# Mutating a nanobody against a Domibacillus MarR regulator

The target was a MarR family transcriptional regulator from Domibacillus.

Target sequence: MQKKSYLPDLLSDKHLLLRQKVRMLWQQSGREDVTLAESHLLSLLEQQPETIAGAARKMNISRQAVHRCAKGLIEKNYIDDKMIQKNERDKVLVLTDKGSAFCREIIEVKQQVEEEIAEKIGHENVIWLKKLLEENWGNKIM

Starting nanobody, numbered sequentially rather than by an antibody scheme: DVQLVESGGGLVQPGGSLRLSCAASESLLRLIIMAWYRQGPGEQRELVAVISLSGSTNYADSVKGRFTISRDNAKNMVYLLMSNLRPEDTAVYYCNRLSSGPWGQGTQVTVSS

The two are predicted to dock like this:
């Protein structure tokens, strides 16, 4: 009759859908494409500068993977590496003006996706859904 | 449903200029990202220009340097200033938020040598 759906599966499916909608609108805007990892790194750097190691911990991926993302973003002029100290080992990644513009524009794409969903399922329902997602669901780990 | 009404098209000589207008029935602050598309005879609809809520713009390569998209959020208007028009710019021009539809009637631009 009807397949059982559990919350983790529903959220996973909707996450994939939302990610696809954001990517589709971004590509339709004609802007330069970036990978998911690159977009995630840019989002972190919008909040604060990060070392390679710091970003790797926050993104839960290897330092090598962050280094590849950072190299690609530097080549595209989205980020710079800056020295905090004169030792060359402790470089901090920071956004350029182009990287900051990317972050502002991706927020607008997300806002449009959210509005389109609200038109389908109701603005009040989206407001309630976001409130529930922001609540504490018992985030402690034993 | 959002209604979008395009206007300002017409017949123009190569090298001429036109300014297209788009009136939205809903606040541009809610629509967020606005765009102009065009569809030439026997062609698929293509993106021409995009403008974000913050005013950032992007253009198809075929129109860069010749077309300028702008918006007036207070008047709920989006504009496309077309300069140095060429015969290949002949199309029906459509305004919408960045999406695949639904489409209005559009406004015809004809560039005739």

All structures and outcomes here reflect how a prediction model saw the interface, and none was measured at the bench.

## Variant 1: Leu53Arg and Leu98Val

With Leu53Arg in CDR2 and Leu98Val in CDR3, predicted affinity was higher than for the starting nanobody. Position 53 traded a backbone hydrogen bond to target Glu108 for a hydrogen bond to target Gln111. The smaller Val98 still lay against target Leu25, Gln28 and Ser29, though without leucine's backbone hydrogen bond to Gln112. Binder Ile33 and Arg97 also settled against target Gln112.

This comparison alone could not credit either mutation. Both were carried into the baseline, the best design so far.

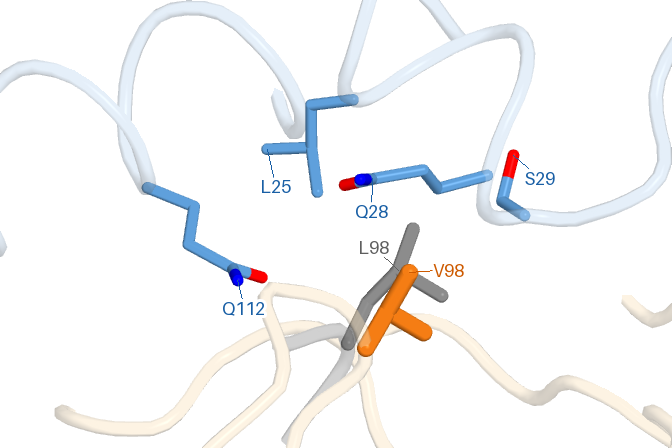
Leu98Val beside target Leu25, Gln28, Ser29 and Gln112, with the old side chain gray, the new one orange and target residues blue. Throughout, dashed lines are the polar contacts of just the one model drawn; the text follows the consensus of the predictions, so the two can differ.

## Variant 2: Ile32Val

Ile32Val in CDR1 was predicted to be harmful. Isoleucine had rested on target Glu108, Gln111 and Gln112, whereas valine, one carbon smaller, no longer reached Gln111. That lost packing probably explained the result, and Ile32 stayed.

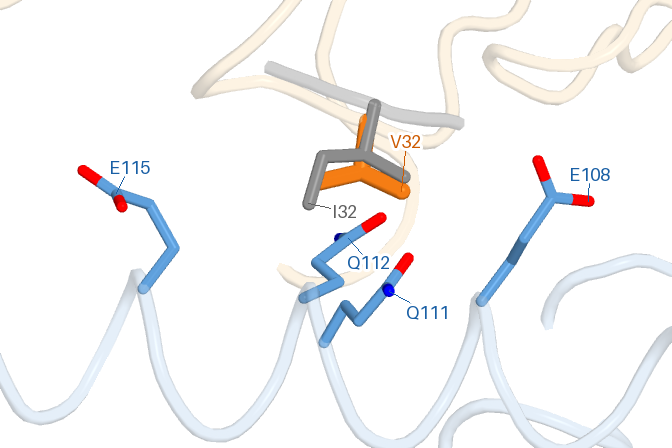
Ile32Val with target Glu108, Gln111, Gln112 and Glu115.

## Variant 3: Ile33Leu

The Ile33Leu variant was predicted to bind more tightly and became the baseline. This CDR1 residue kept its packing on target Val109 and Gln112 and its backbone hydrogen bond to Gln112, and now also reached Leu25. Leucine branches farther from the backbone than isoleucine, which may have suited the hydrophobic patch formed by target Leu25 and Val109.

Elsewhere, binder Arg30 met target His123, binder Asn58 met target Arg31, and binder Arg53 gained a backbone hydrogen bond to target Glu108.

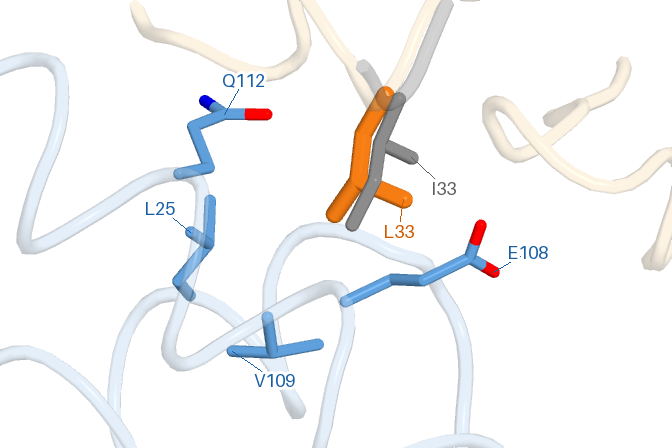
Ile33Leu with target Leu25, Glu108, Val109 and Gln112.

## Variant 4: Ser52Thr and Arg97Lys

Pairing Ser52Thr with Arg97Lys made predicted binding weaker, so neither was kept. In CDR2, threonine preserved serine's hydrogen bond to target Glu108 and added packing there. In CDR3, Arg97 had lain against target Gln112 and formed salt bridges with Glu116 and Glu119, but lysine only grazed Glu116. Binder Val98 also lost a backbone hydrogen bond to target Gln112 that was present in the baseline.

Lysine retains the charge but lacks arginine's broad guanidinium group, making it the likelier cause, although it was not tested alone.

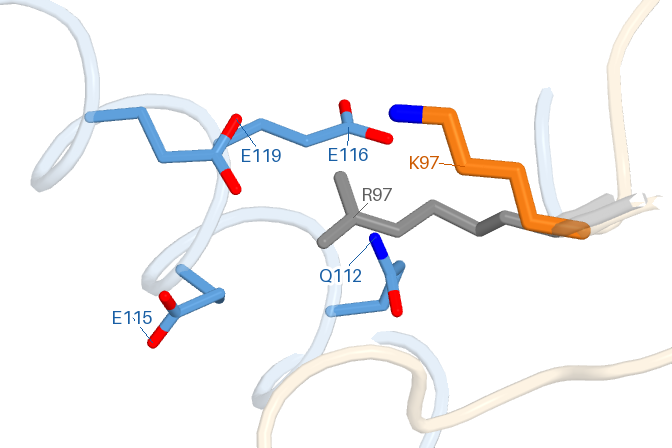
Arg97Lys with target Gln112, Glu115, Glu116 and Glu119.

## Variant 5: Val98Leu

The reversion Val98Leu lowered predicted affinity, and valine stayed. Both residues touched target Leu25, Gln28 and Ser29 and made a backbone hydrogen bond to Gln112, so their own contacts did not explain the difference. However, binder Arg97 lost its salt bridge to target Glu116, and binder Arg30 left target His123. The bulkier leucine may have nudged the surrounding interface out of position.

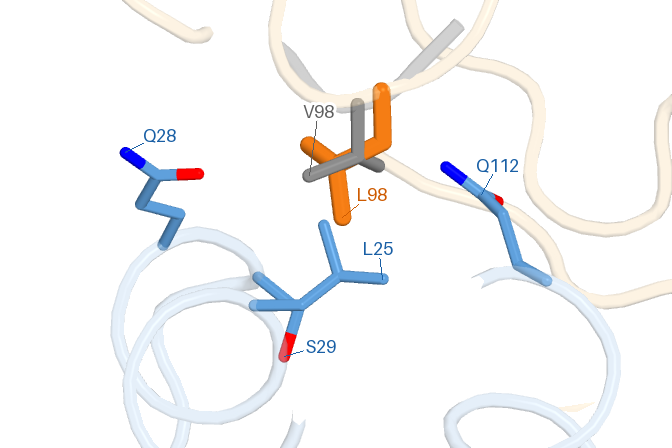
Val98Leu with target Leu25, Gln28, Ser29 and Gln112.

## Variant 6: Arg53His

Arg53His in CDR2 was predicted to be deleterious and was dropped. Arginine had made a hydrogen bond to target Gln111 and a backbone hydrogen bond to Glu108, while histidine had only marginal contact with Glu108. Binder Asn58 also came away from target Arg31. Perhaps the rigid ring fitted this part of the loop less well than a flexible chain.

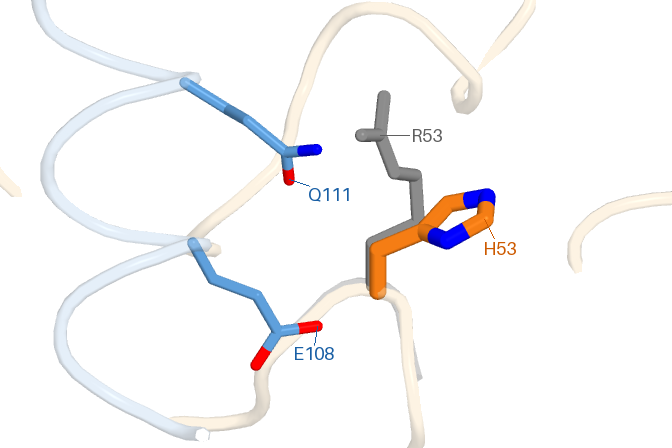
Arg53His with target Glu108 and Gln111.

## Variant 7: Leu31Tyr and Ser56His

With Leu31Tyr in CDR1 and Ser56His in CDR2, predicted binding was far weaker, and the baseline stood. Leu31 had only brushed target Gln112, and Ser56 had hydrogen-bonded to target Glu105. The variant could not be placed reliably on the target, so there were no trustworthy new contacts to explain the drop or assign it to either mutation.

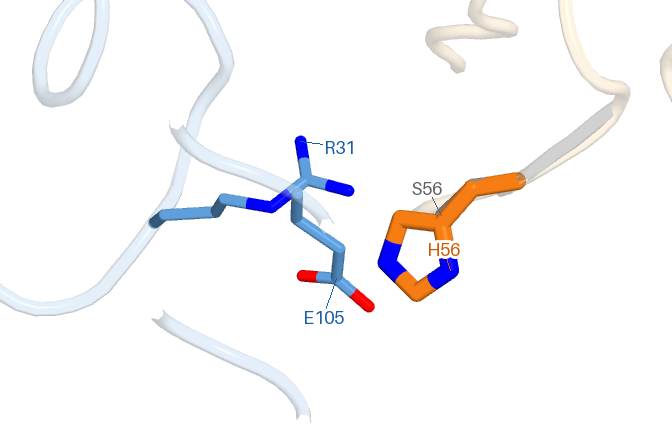
Ser56His near target Arg31 and Glu105, with the variant overlaid on the baseline's pose.

## Variant 8: Val50Asn and Ser54Tyr

The CDR2 pair Val50Asn and Ser54Tyr was predicted to be very harmful and was discarded. Val50 had sat against target Ser29, and asparagine instead hydrogen-bonded to that residue's backbone and to target Arg31. Tyr54 merely leaned on target Glu108, giving up serine's backbone and side-chain hydrogen bonds. Binder Leu33 also lost its packing on target Leu25 and Gln112.

The new polar contacts apparently could not offset these losses, though each mutation's share remained unknown.

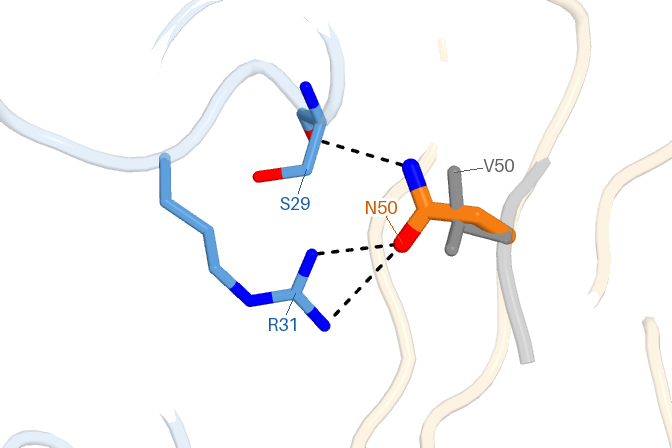
Val50Asn with target Ser29 and Arg31.

## Variant 9: Asn58Tyr

Asn58Tyr in CDR2 was predicted to be neutral, leaving the baseline unchanged. Asparagine had hydrogen-bonded to the backbone of target Ser29 and Gly30 and touched Arg31. Tyrosine instead rested on Gly30, and binder Ser56 lost its bond to target Glu105. Ring packing against the target's loop may have roughly repaid the missing polar contacts.

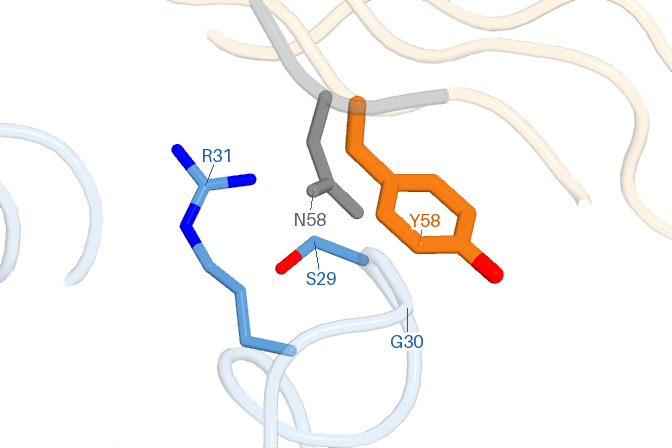
Asn58Tyr with target Ser29, Gly30 and Arg31.

## Variant 10: Ser56Trp

Ser56Trp made predicted binding stronger and joined the baseline. Serine at this CDR2 position had offered just a hydrogen bond to target Glu105. Tryptophan spread across target Trp26, Arg31 and Glu105, and hydrogen-bonded to Glu108 and the backbone of Glu105. Binder Arg53 gained a salt bridge to target Glu108, while binder Val98 lost contact with target Ser29.

An indole combines a wide flat face with a hydrogen bond donor, which plausibly suited this mix of aromatic and long charged side chains.

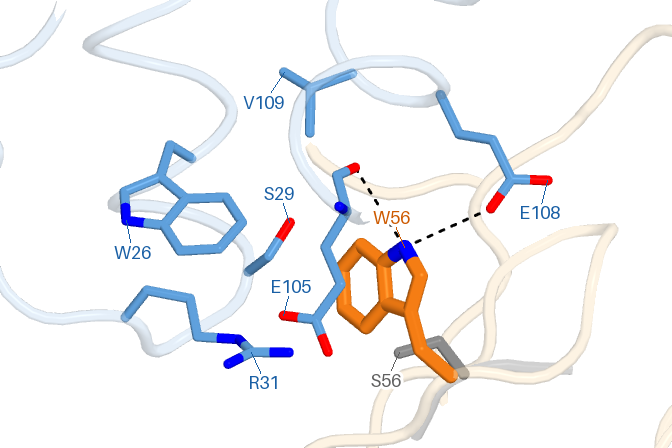
Ser56Trp among target Trp26, Arg31, Glu105 and Glu108.

## Variant 11: Asn58Tyr

Repeated alongside Trp56, Asn58Tyr left predicted affinity about the same and was not adopted. Tyrosine again gave up the hydrogen bonds to the backbone of target Ser29 and Gly30, this time lying against both Gly30 and Arg31. Binder Arg53 lost its salt bridge to target Glu108. Packing once more seemed an adequate substitute for hydrogen bonding at position 58.

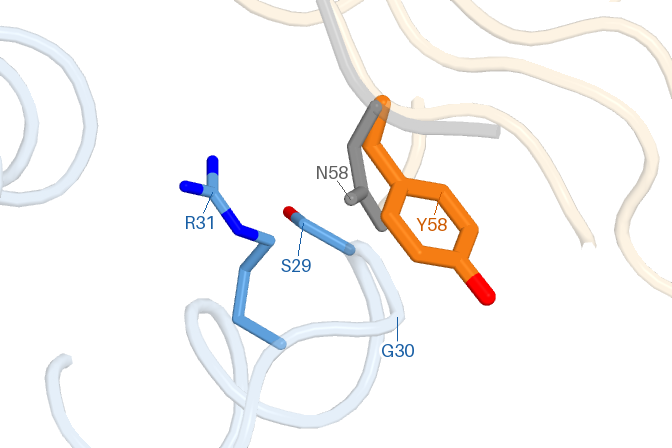
Asn58Tyr beside target Ser29, Gly30 and Arg31.

## Variant 12: Arg53Ser and Trp56Asn

The variant carrying Arg53Ser and Trp56Asn was predicted to bind much more weakly and was set aside. Ser53 hydrogen-bonded to target Glu108 through backbone and side chain, but lacked arginine's salt bridge and its bond to target Gln111. Asn56 scarcely reached target Glu105 and Glu108, forfeiting tryptophan's packing and hydrogen bonds. Given variant 10, losing the indole was probably the larger cost, but Ser53 could have contributed.

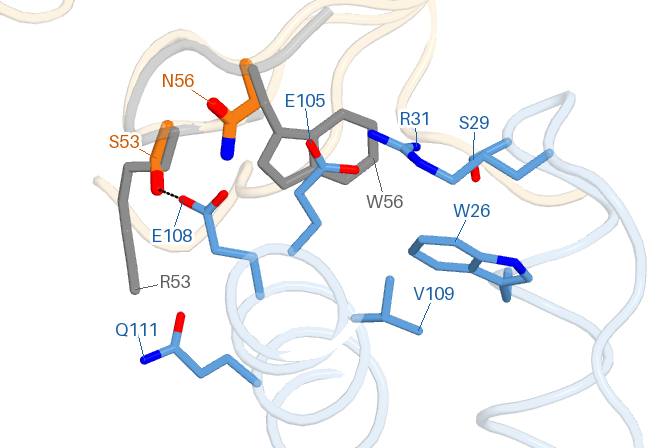
Trp56Asn and Arg53Ser with target Trp26, Arg31, Glu105, Glu108 and Gln111.

## Variant 13: Ser99Asp

Ser99Asp in CDR3 was predicted to be harmless but offered no gain, so serine stayed. Aspartate packed against target Gln28, which serine had only skimmed, but brought a negative charge near target Glu116. Salt bridges from binder Arg30 to target Glu115 and from binder Arg53 to target Glu108 also disappeared. The contacts did not readily explain why this cost so little.

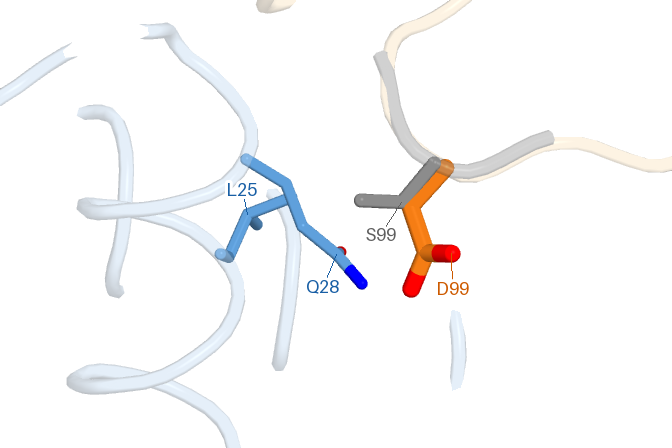
Ser99Asp with target Leu25 and Gln28.

## Variant 14: Ser54Pro

Ser54Pro gave lower predicted affinity and was not kept. Proline has neither a backbone NH nor a hydroxyl, and it simply rested on target Glu108 where serine had hydrogen-bonded. Binder Ser52 lost its bond to that glutamate too, and binder Trp56 lost its hold on target Trp26 and the Glu105 backbone. Together with Tyr54 in variant 8, this suggested that the position needed a small hydrogen bond donor.

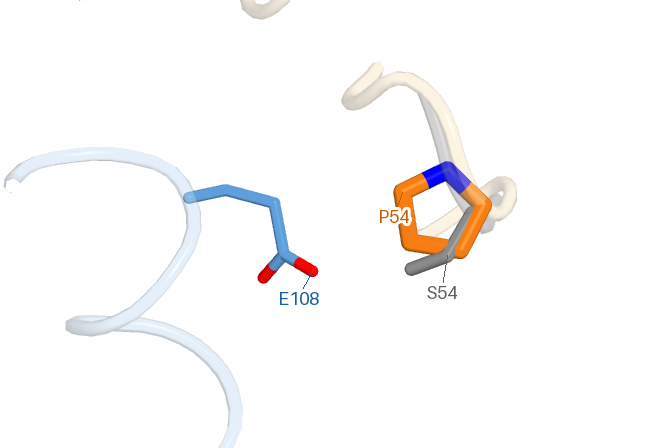
Ser54Pro with target Glu108.

## Variant 15: Arg53Leu

After the reversion Arg53Leu, predicted binding was essentially unchanged, and arginine remained in the baseline. Leucine kept the backbone hydrogen bond to target Glu108 but gave up the salt bridge and the bond to target Gln111. Binder Trp56 also lost contact with target Trp26.

The charge therefore looked dispensable, and the backbone bond, which histidine had lost, may have mattered more. Read with variant 5, this pointed to Leu98Val as the likely source of the gain in variant 1.

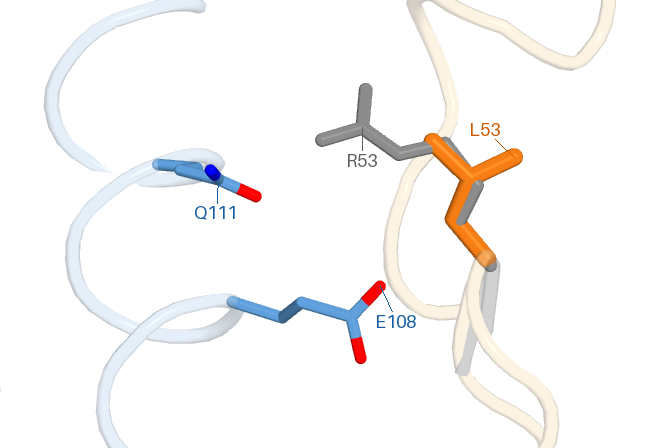
Arg53Leu with target Glu108 and Gln111.

## Variant 16: Trp56Tyr

Trp56Tyr was predicted to be strongly deleterious, so tryptophan stayed. Tyrosine touched only target Arg31, losing the packing on Trp26 and Glu105 and the hydrogen bonds to Glu105 and Glu108. Binder Leu47, Arg53 and Asn58 lost contacts as well. Aromatic character alone seemed insufficient, and the indole's size and the placement of its NH probably both counted.

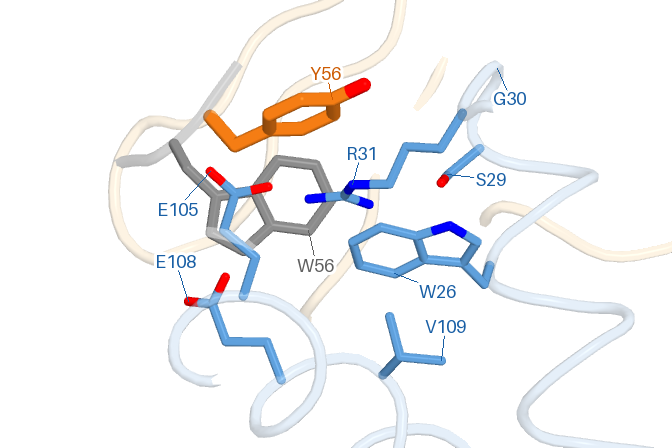
Trp56Tyr among target Trp26, Arg31, Glu105 and Glu108.

## Variant 17: Ser52Glu

With Ser52Glu in CDR2, predicted affinity was much lower, and the mutation was rejected. Glutamate gained a salt bridge to target Arg31, but replaced serine's hydrogen bond to target Glu108 with a like charge pressed against it. Binder Arg53 lost its backbone bond to that glutamate, while binder Leu47 and Trp56 left target Ser29 and Trp26, respectively. Repulsion and crowding likely outweighed the new ion pair.

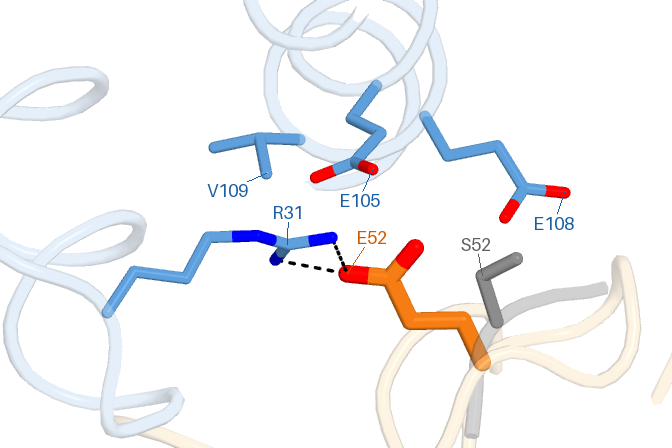
Ser52Glu with target Arg31, Glu105, Glu108 and Val109.

## The final design and what this target wants

The best design was variant 10, which carried Ile33Leu, Leu53Arg, Ser56Trp and Leu98Val. It was predicted to bind far more tightly than the starting nanobody, with a confidently modelled interface.

Final sequence: DVQLVESGGGLVQPGGSLRLSCAASESLLRLILMAWYRQGPGEQRELVAVISRSGWTNYADSVKGRFTISRDNAKNMVYLLMSNLRPEDTAVYYCNRVSSGPWGQGTQVTVSS

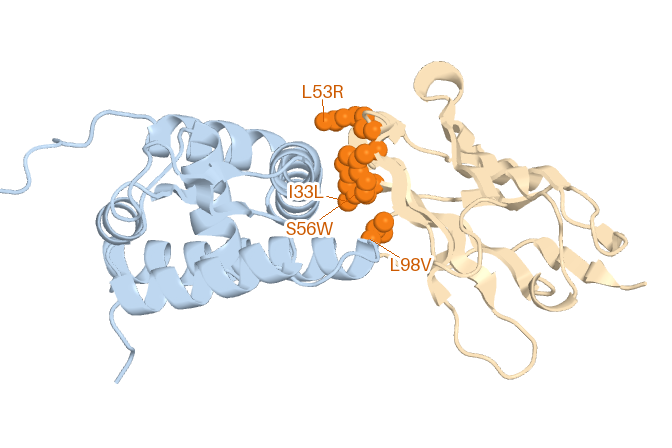
The whole final complex, with the target pale blue, the binder pale orange and side chains that differ from the start as orange spheres.

The predictions favored a CDR2 that surrounded target Glu108 with small hydrogen bond donors, Ser52 and Ser54, and laid Trp56 across target Trp26, Arg31 and Glu105. They also favored closely fitted aliphatic side chains on the binder: Ile32 reaching target Gln111, Leu33 spanning target Leu25 and Val109, and a compact Val98 beside target Leu25 and Gln28. Binder Arg30 and Arg97 complemented target Glu115 and Glu119.

There was latitude at binder positions 53 (arginine or leucine), 58 (asparagine or tyrosine) and 99 (serine or aspartate). The predictions argued against valine at 32, glutamate at 52, histidine at 53, proline at 54, tyrosine at 56 and leucine at 98. Lysine at 97, tyrosine at 54, and histidine or asparagine at 56 also looked unfavorable, though each was seen only alongside another mutation.